The target is a zinc transporter from a Deltaproteobacteria bacterium.

Target sequence, possibly a single domain: MSDNAGGSHRHHHNHHHEHSHSHGEMSVRDKLEKLLDHWQHHNEDHAKSFEDWEKRAREEGLEDVARALAKAAELTREINAELSEALEKIKSK

Starting nanobody, numbered sequentially along the chain: DVQLVESGGGLVQAGGSLRVSCAASGRTKYLKSMGWFRQAPGKEREFVAAINLESGITYYADSVKGRFTISRDSAKNTVYLQMNSLKPEDTAVYYCAATYYSSEYRAREEDSFRYWGQGTQVTVSS

In silico complex, binder last:
Amino acid sequence: MSDNAGGSHRHHHNHHHEHSHSHGEMSVRDKLEKLLDHWQHHNEDHAKSFEDWEKRAREEGLEDVARALAKAAELTREINAELSEALEKIKSK
Amino acid sequence: DVQLVESGGGLVQAGGSLRVSCAASGRTKYLKSMGWFRQAPGKEREFVAAINLESGITYYADSVKGRFTISRDSAKNTVYLQMNSLKPEDTAVYYCAATYYSSEYRAREEDSFRYWGQGTQVTVSS
Repeated sequence: MSDNAGGSHRHHHNHHHEHSHSHGEMSVRDKLEKLLDHWQHHNEDHAKSFEDWEKRAREEGLEDVARALAKAAELTREINAELSEALEKIKSK
Repeated sequence: DVQLVESGGGLVQAGGSLRVSCAASGRTKYLKSMGWFRQAPGKEREFVAAINLESGITYYADSVKGRFTISRDSAKNTVYLQMNSLKPEDTAVYYCAATYYSSEYRAREEDSFRYWGQGTQVTVSS
């Protein structure tokens, strides 16, 4: 039973913790920057996939489906234009 | 959003040449294609030429093939239409257009283009 004086280590926490809750942890802002970049890459992969399957749908004679896939690719890149603008706004603040 | 500004239109004699240009600004990062449409008085707007900004692949209407050349600058924000051997039938308002759509299958379709300029008048006199 010799762990008495060591218990006072808890008082030093009030001195250390105010300058960072963790230097390695990401704030919400830092997480958003990474997510906004990640989502754009993910969405571009989807847009390319939609256009690949547009080609395949046309080859099968599914013209209405192909047209919908072409539109989906366009809209997905419009989403990316919005995400890119949001990323620029975070970086400029 | 995306703004498209055409320039270079004007009056030219039949058989002559003219170059029009279109500069894109704003949210241009995901633009995949730019092109030109034209509308003569009393007619529907029709496709002229388009270019895929990434690959450089070009598309032309049959009526202009061999006479018109579309190109892009190295920054991929400006496209040009070099119009040679102009005919009175080429008289129209020329519109720049841009799109996020990348595939060849609808590269000539008006409804695949999302952004449009105000147009520049080209008049070919006999």

All structures and substitution effects here are computational predictions, not measurements.

## Trial 1: Positions 30 and 101

What happens on changing the binder's tyrosine 30 to arginine and tyrosine 101 to isoleucine? Tyr30, in the CDR1 loop, hydrogen-bonds to the target's Gln40 and rests against Asn80 and Ala81. Tyr101, in CDR3, hydrogen-bonds to the target's Glu54 and touches Ala70.

Predicted affinity decreases sharply, and neither substitution is kept. No reliable binding arrangement emerges, and the loss cannot be assigned to either change alone.

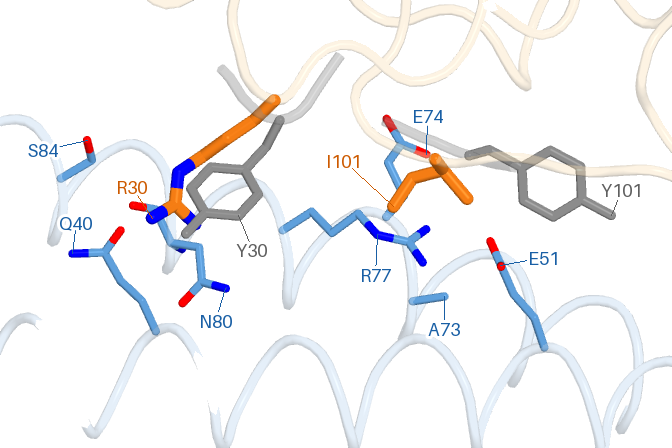
Tyrosine 30 to arginine and tyrosine 101 to isoleucine, overlaid on the earlier pose (old side chains gray, new orange), with target residues including Gln40, Glu51 and Asn80 in blue. Each close-up shows one of several predicted models, with close polar atoms joined by dashes; the text follows the consensus of the predictions, so the two can differ.

## Trial 2: Position 100

How does the binder respond to changing tyrosine 100 to arginine? This CDR3 tyrosine lies against the target's Glu74, Arg77 and Glu78, with a backbone hydrogen bond to Arg77.

The variant is predicted to bind more tightly and becomes the best design so far. Arginine preserves those contacts and adds a salt bridge to Glu78, which also gains a hydrogen bond from the binder's Tyr115. A long, positive side chain probably suits this acidic patch.

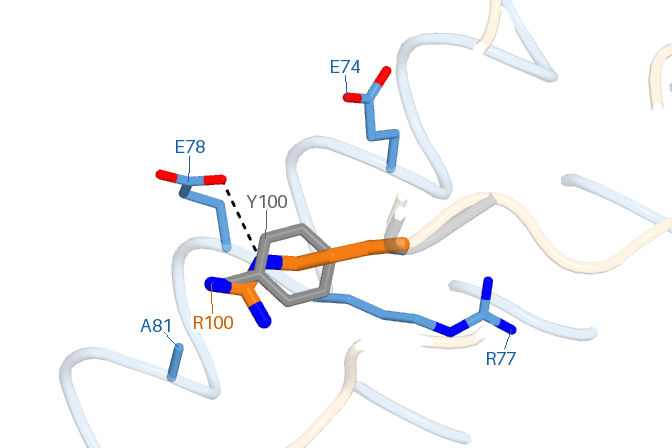
Tyrosine 100 to arginine, with the target's Glu74, Arg77 and Glu78.

## Trial 3: Position 103

What follows from changing serine 103 to arginine? This CDR3 serine sits against the target's Glu51.

Predicted affinity decreases steeply, so serine stays. The variant cannot be placed on the target with confidence. Arginine may be too bulky here, despite the nearby negative charge.

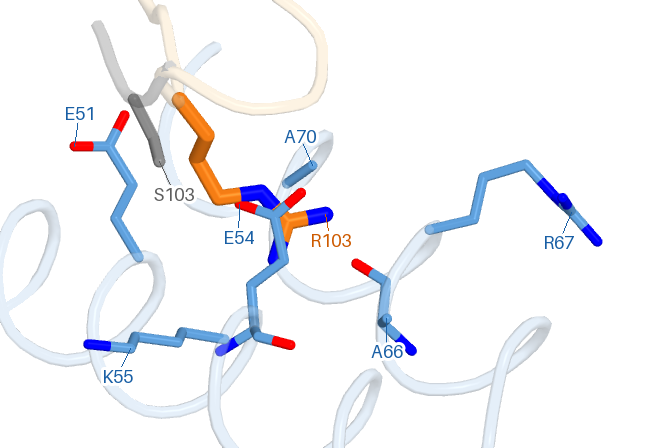
Serine 103 to arginine, overlaid on the earlier pose, with the target's Glu51, Glu54 and Lys55.

## Trial 4: Position 101

What does changing tyrosine 101 to arginine do? In the best design so far, the tyrosine touches the target's Glu51 and Ala70 and hydrogen-bonds to Glu54.

This version is predicted to bind more weakly and is set aside. Arginine forms a salt bridge with Glu54 but also approaches the target's Arg58. Repulsion and the lost ring packing may outweigh the new attraction.

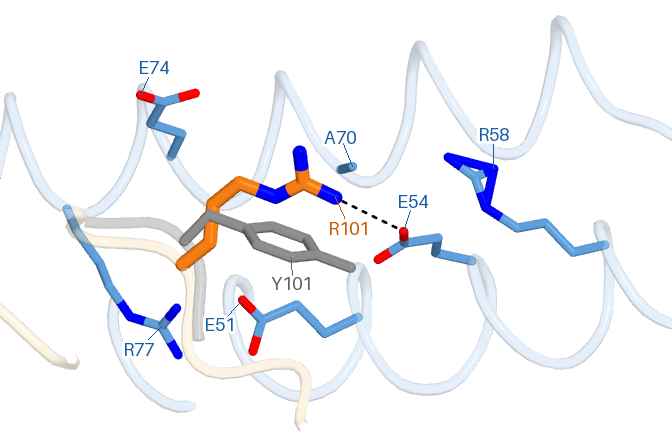
Tyrosine 101 to arginine, with the target's Glu51, Glu54, Arg58 and Ala70.

## Trial 5: Positions 101 and 102

What comes of changing tyrosine 101 to serine and serine 102 to alanine? Tyr101 contacts the target's Glu51, Glu54 and Ala70, while Ser102 makes a backbone hydrogen bond to Glu51.

Predicted affinity increases, and both substitutions carry forward. Ser101 touches the target's Glu74, Ala102 retains the backbone bond, and the binder's Ser103 now hydrogen-bonds to Glu54. Smaller side chains may let the loop settle more comfortably, though their separate contributions are unknown.

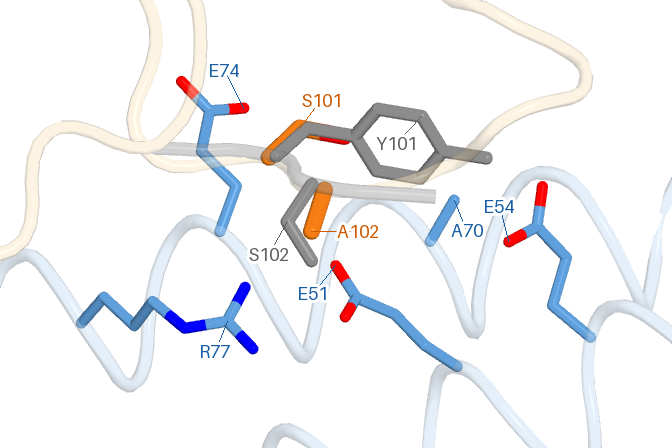
Tyrosine 101 to serine and serine 102 to alanine, with the target's Glu51, Glu54 and Glu74.

## Trial 6: Position 100

What is the effect of changing arginine 100 to glycine? The arginine lies along the target's Arg77 and Glu78, bonding to the former through the backbone and forming a salt bridge with the latter.

With glycine, the binder is predicted to bind more weakly, so arginine remains. The backbone bond survives, but the packing and salt bridge disappear, suggesting that the side chain itself contributes.

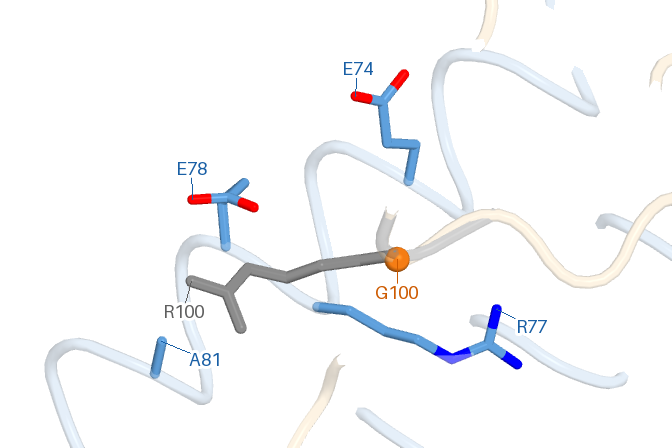
Arginine 100 to glycine, with the target's Glu74, Arg77 and Glu78.

## Trial 7: Position 105

How does the design fare on changing tyrosine 105 to glutamine? This CDR3 ring rests on the target's Lys55 and Arg58.

Predicted affinity decreases, and the substitution is dropped. Glutamine reaches only Arg58. A broad aromatic face probably covers these long, positive side chains better than a slender amide does.

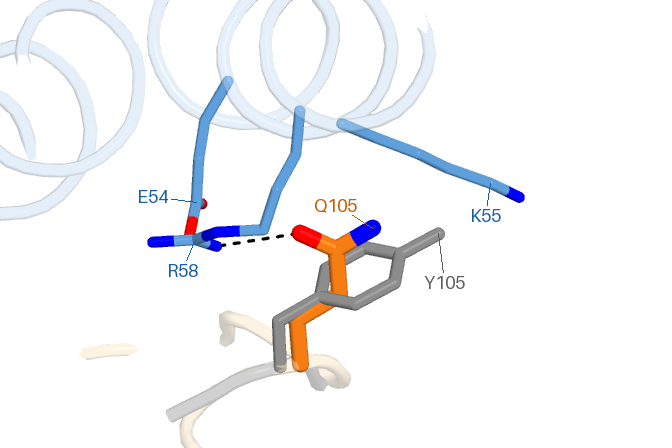
Tyrosine 105 to glutamine, with the target's Glu54, Lys55 and Arg58.

## Trial 8: Position 106

What happens on changing arginine 106 to tryptophan? This CDR3 residue now sits near the target's Arg58 and Arg67, which share its positive charge.

Predicted affinity is essentially unchanged, and the best design so far stands. Tryptophan nestles against the target's Glu54, Ala66, Arg67 and Ala70, but the binder's Glu109 and Asp111 lose their salt bridges to Arg67. The gains and losses may cancel.

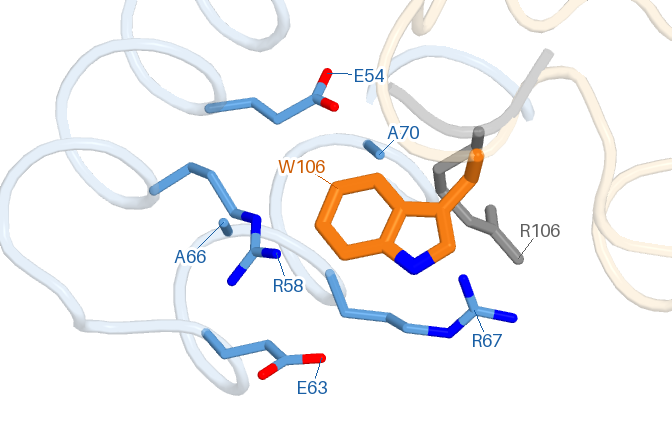
Arginine 106 to tryptophan, with the target's Glu54, Arg58, Ala66, Arg67 and Ala70.

## Trial 9: Position 101

What results from changing serine 101 to histidine? The binder's serine touches the target's Glu74.

The variant is predicted to bind much more weakly and is discarded. Histidine hydrogen-bonds to the target's Glu54 and touches Ala70, much as tyrosine did, while the binder's Tyr115 stops packing against Glu78. A ring here may shift the loop unfavorably, although the contacts hardly explain so large a loss.

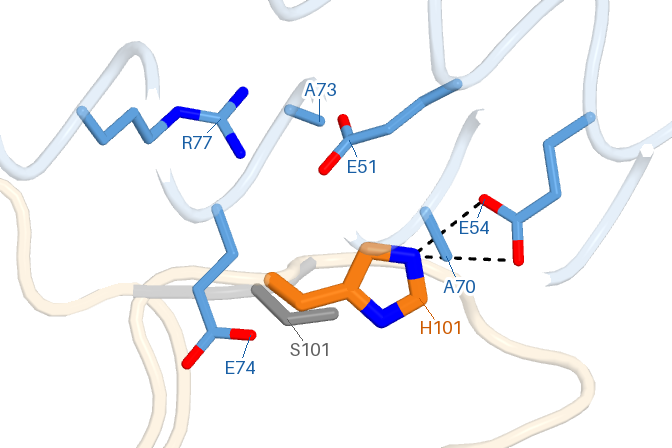
Serine 101 to histidine, with the target's Glu54, Ala70 and Glu74.

## Trial 10: Position 111

What does changing aspartate 111 to tyrosine bring? This CDR3 aspartate forms a salt bridge with the target's Arg67.

A large decrease in predicted affinity follows, so aspartate stays. Tyrosine rests against Arg67, and CDR3 gains hydrogen bonds elsewhere, but the binder's Arg27 and Tyr30 lose packing against the target's Glu85 and Gln40. The salt bridge also vanishes in trial 8 without a net cost, so this wider shift may matter more.

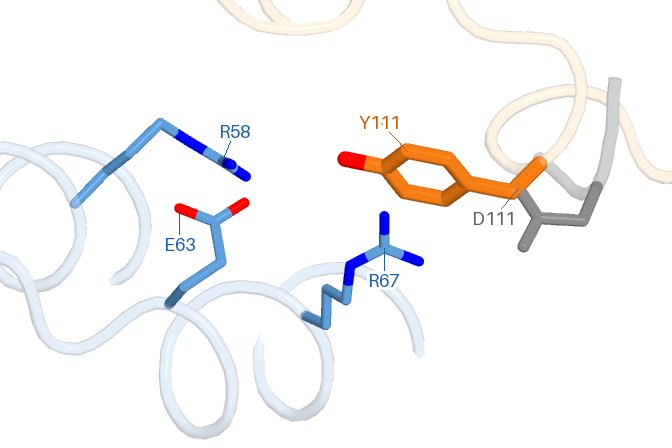
Aspartate 111 to tyrosine, with the target's Arg58, Glu63 and Arg67.

## Trial 11: Position 106

What follows from changing arginine 106 to valine? The binder's arginine still faces the like charges of the target's Arg58 and Arg67.

Predicted affinity increases, and valine joins the best design so far. It only grazes the target's Glu54, Arg58 and Arg67, and the binder's Asp111 loses its salt bridge. The likely benefit is relief from repulsion without tryptophan's bulk, since the binder's Glu109 keeps its bridge to Arg67.

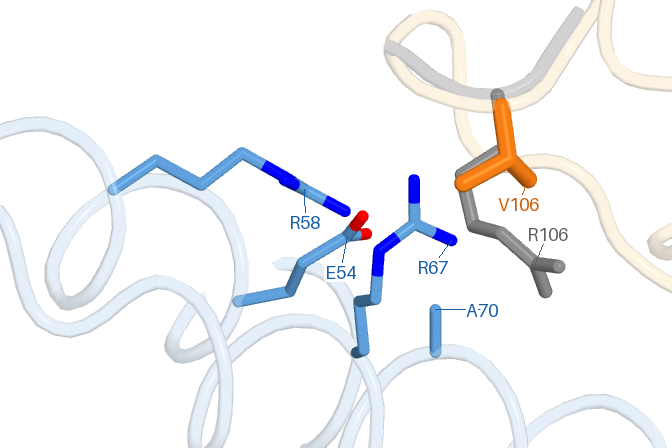
Arginine 106 to valine, with the target's Glu54, Arg58 and Arg67.

## Trial 12: Position 100

How does the binder respond to changing arginine 100 to aspartate? The arginine contacts the target's Arg77 and pairs with Glu78.

This variant is predicted to bind far more weakly and is not retained. It has no dependable modelled position on the target. A negative charge near Glu74 and Glu78 probably turns attraction into repulsion.

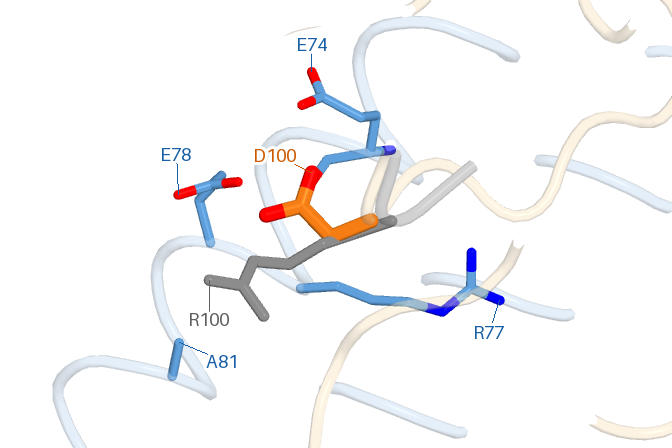
Arginine 100 to aspartate, overlaid on the earlier pose, with the target's Glu74, Arg77 and Glu78.

## Trial 13: Position 114

What is the effect of changing arginine 114 to asparagine? This CDR3 arginine forms salt bridges with the target's Glu74 and Glu78, while lying near the positive Lys71.

Predicted affinity decreases, leaving arginine in place. Asparagine hydrogen-bonds to Glu74 but no longer reaches Glu78. The salt bridges appear to be worth more than any relief from repulsion by Lys71.

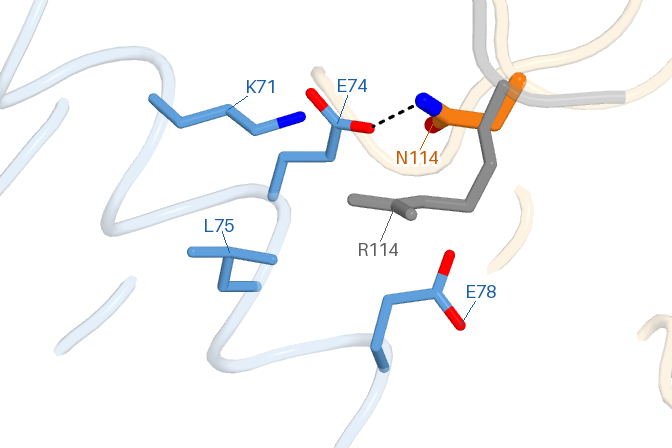
Arginine 114 to asparagine, with the target's Lys71, Glu74 and Glu78.

## Trial 14: Position 27

What comes of changing arginine 27 to tyrosine? This CDR1 arginine makes salt bridges to the target's Glu82 and Glu85.

The binder is predicted to bind more weakly, and the change is dropped. Tyrosine touches and hydrogen-bonds to Glu85 but loses Glu82. A neutral side chain seems a poorer match for these neighboring negative charges.

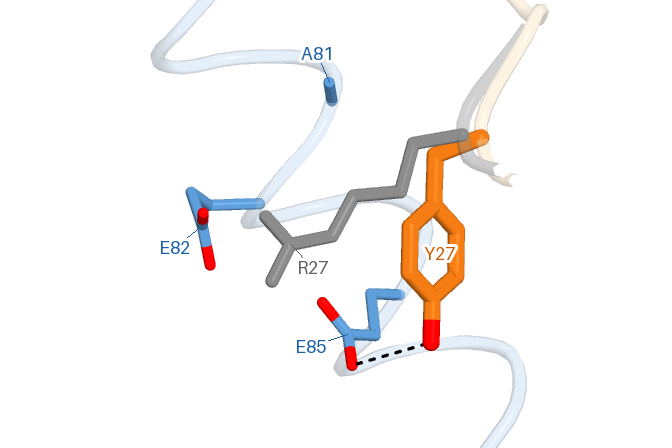
Arginine 27 to tyrosine, with the target's Ala81, Glu82 and Glu85.

## Trial 15: Position 115

What happens on changing tyrosine 115 to aspartate? At the end of CDR3, this tyrosine leans on the target's Glu78 and hydrogen-bonds to it.

Predicted affinity decreases, so tyrosine is kept. Aspartate makes no lasting contact with the target, and the binder's Arg100 loses its salt bridge to Glu78. The tyrosine may help hold that pair together.

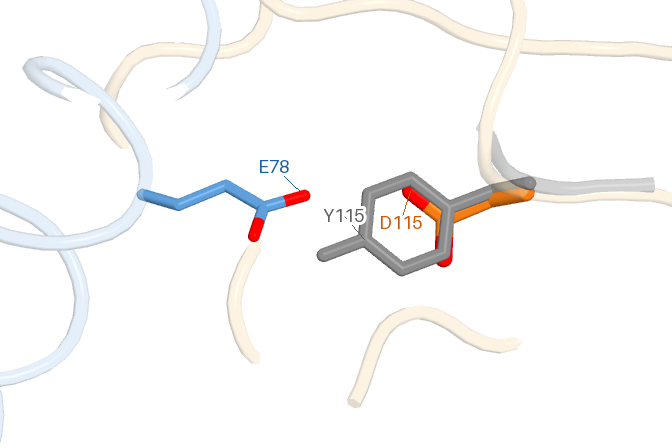
Tyrosine 115 to aspartate, with the target's Glu78.

## Trial 16: Positions 32 and 100

What results from changing lysine 32 to glutamate and arginine 100 to histidine? Lys32, in CDR1, forms a salt bridge with the target's Glu44 and lies against Arg77. The binder's Arg100 also contacts Arg77 and pairs with Glu78.

Together they cause a large decrease in predicted affinity, and neither is kept. Glu32 pairs with Arg77 but faces the like charge of Glu44. His100 maintains packing without the salt bridge, and the binder's Tyr115 loses Glu78. Either substitution could be responsible, or both.

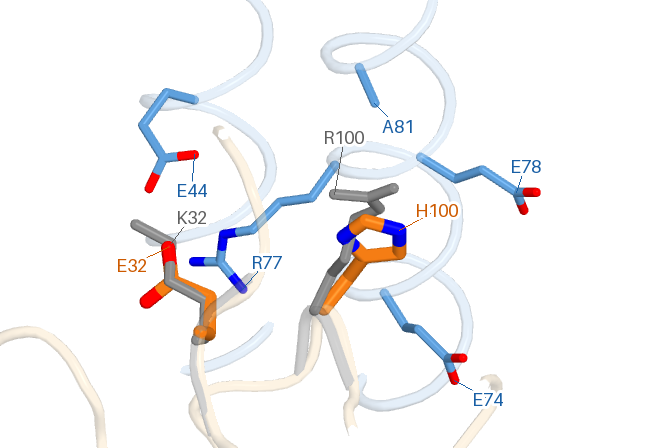
Lysine 32 to glutamate and arginine 100 to histidine, with the target's Glu44, Arg77 and Glu78.

## Trial 17: Position 115

What does changing tyrosine 115 to leucine do? The binder's tyrosine offers the target's Glu78 both ring packing and a hydrogen bond.

The leucine variant is predicted to bind much more weakly and is set aside. Like aspartate, leucine holds no stable target contact, and the binder's Arg100 again loses its bridge to Glu78. Tyrosine's reach and hydroxyl probably matter, but the contacts do not explain why leucine costs more than aspartate.

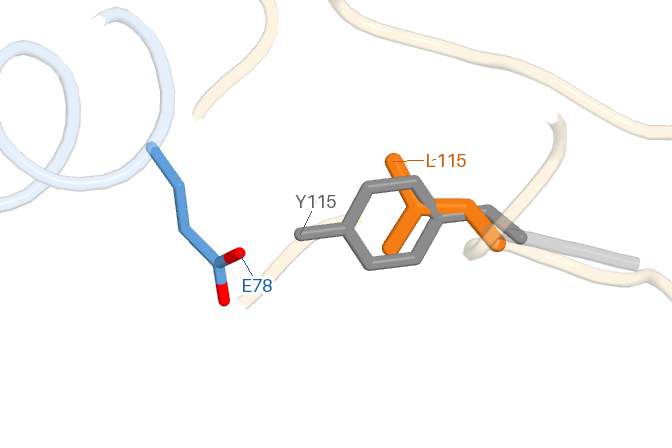
Tyrosine 115 to leucine, with the target's Glu78.

## Trial 18: Positions 32 and 101

How does the design fare on changing lysine 32 to alanine and serine 101 to isoleucine? Lys32 pairs with the target's Glu44 and touches Arg77, while Ser101 touches Glu74.

Predicted affinity decreases sharply, and both are discarded. Ala32 falls out of steady contact, Ile101 sits against the target's Ala70 and Glu74, and the binder's Arg114 and Tyr115 stop packing on Glu78. The lost salt bridge and added bulk are both plausible causes.

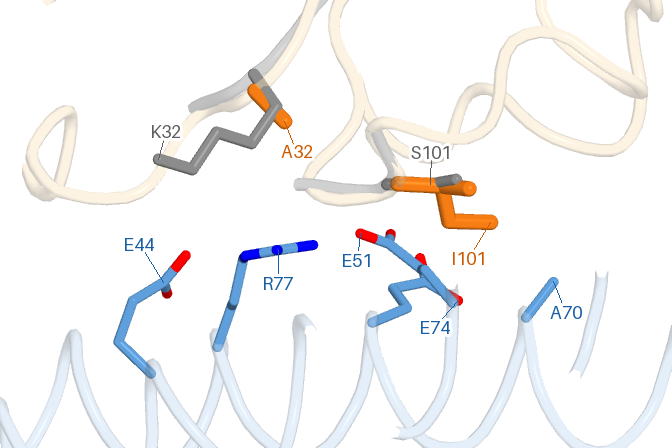
Lysine 32 to alanine and serine 101 to isoleucine, with the target's Glu44, Ala70, Glu74 and Arg77.

## What this target wants

The best design overall comes from trial 11 and combines tyrosine 100 to arginine, tyrosine 101 to serine, serine 102 to alanine and arginine 106 to valine. It is predicted to bind much more tightly than the starting nanobody, with a confidently modelled interface.

Final sequence: DVQLVESGGGLVQAGGSLRVSCAASGRTKYLKSMGWFRQAPGKEREFVAAINLESGITYYADSVKGRFTISRDSAKNTVYLQMNSLKPEDTAVYYCAATRSASEYVAREEDSFRYWGQGTQVTVSS

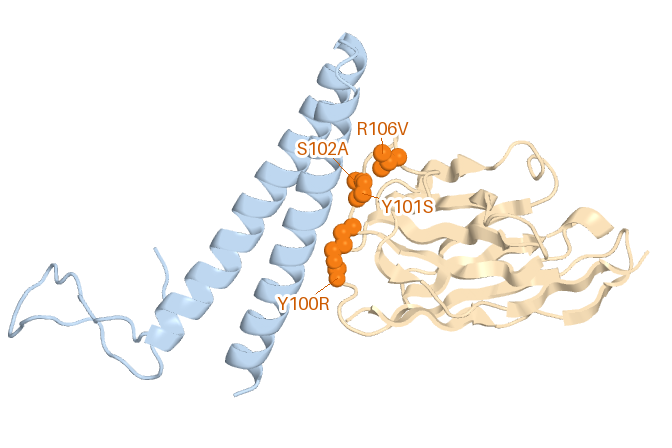
The final complex, with the target pale blue, the binder pale orange and side chains that differ from the start as orange spheres.

The predictions favor positive side chains facing the acidic stretches of this helical surface. The binder's Arg100, Arg114 and Tyr115 converge on the target's Glu78, with Arg114 also reaching Glu74, while the binder's Arg27 pairs with the target's Glu82 and Glu85. The binder's Tyr30 and Lys32 engage the target's Gln40 and Glu44 respectively, though neither is tested alone.

At binder positions 101 to 103, the predictions favor small residues, with hydrogen bonds to the target's Glu51 and Glu54. Near the target's basic Lys55, Arg58 and Arg67, they favor an aromatic ring at binder position 105 and a compact, neutral residue at 106.

They argue against a negative charge at binder position 100, bulk at 101 or 103, tyrosine at 111 and the loss of Tyr115. Added positive charge is favored where it meets the target's glutamates with room to fit, away from Arg58 and Arg67.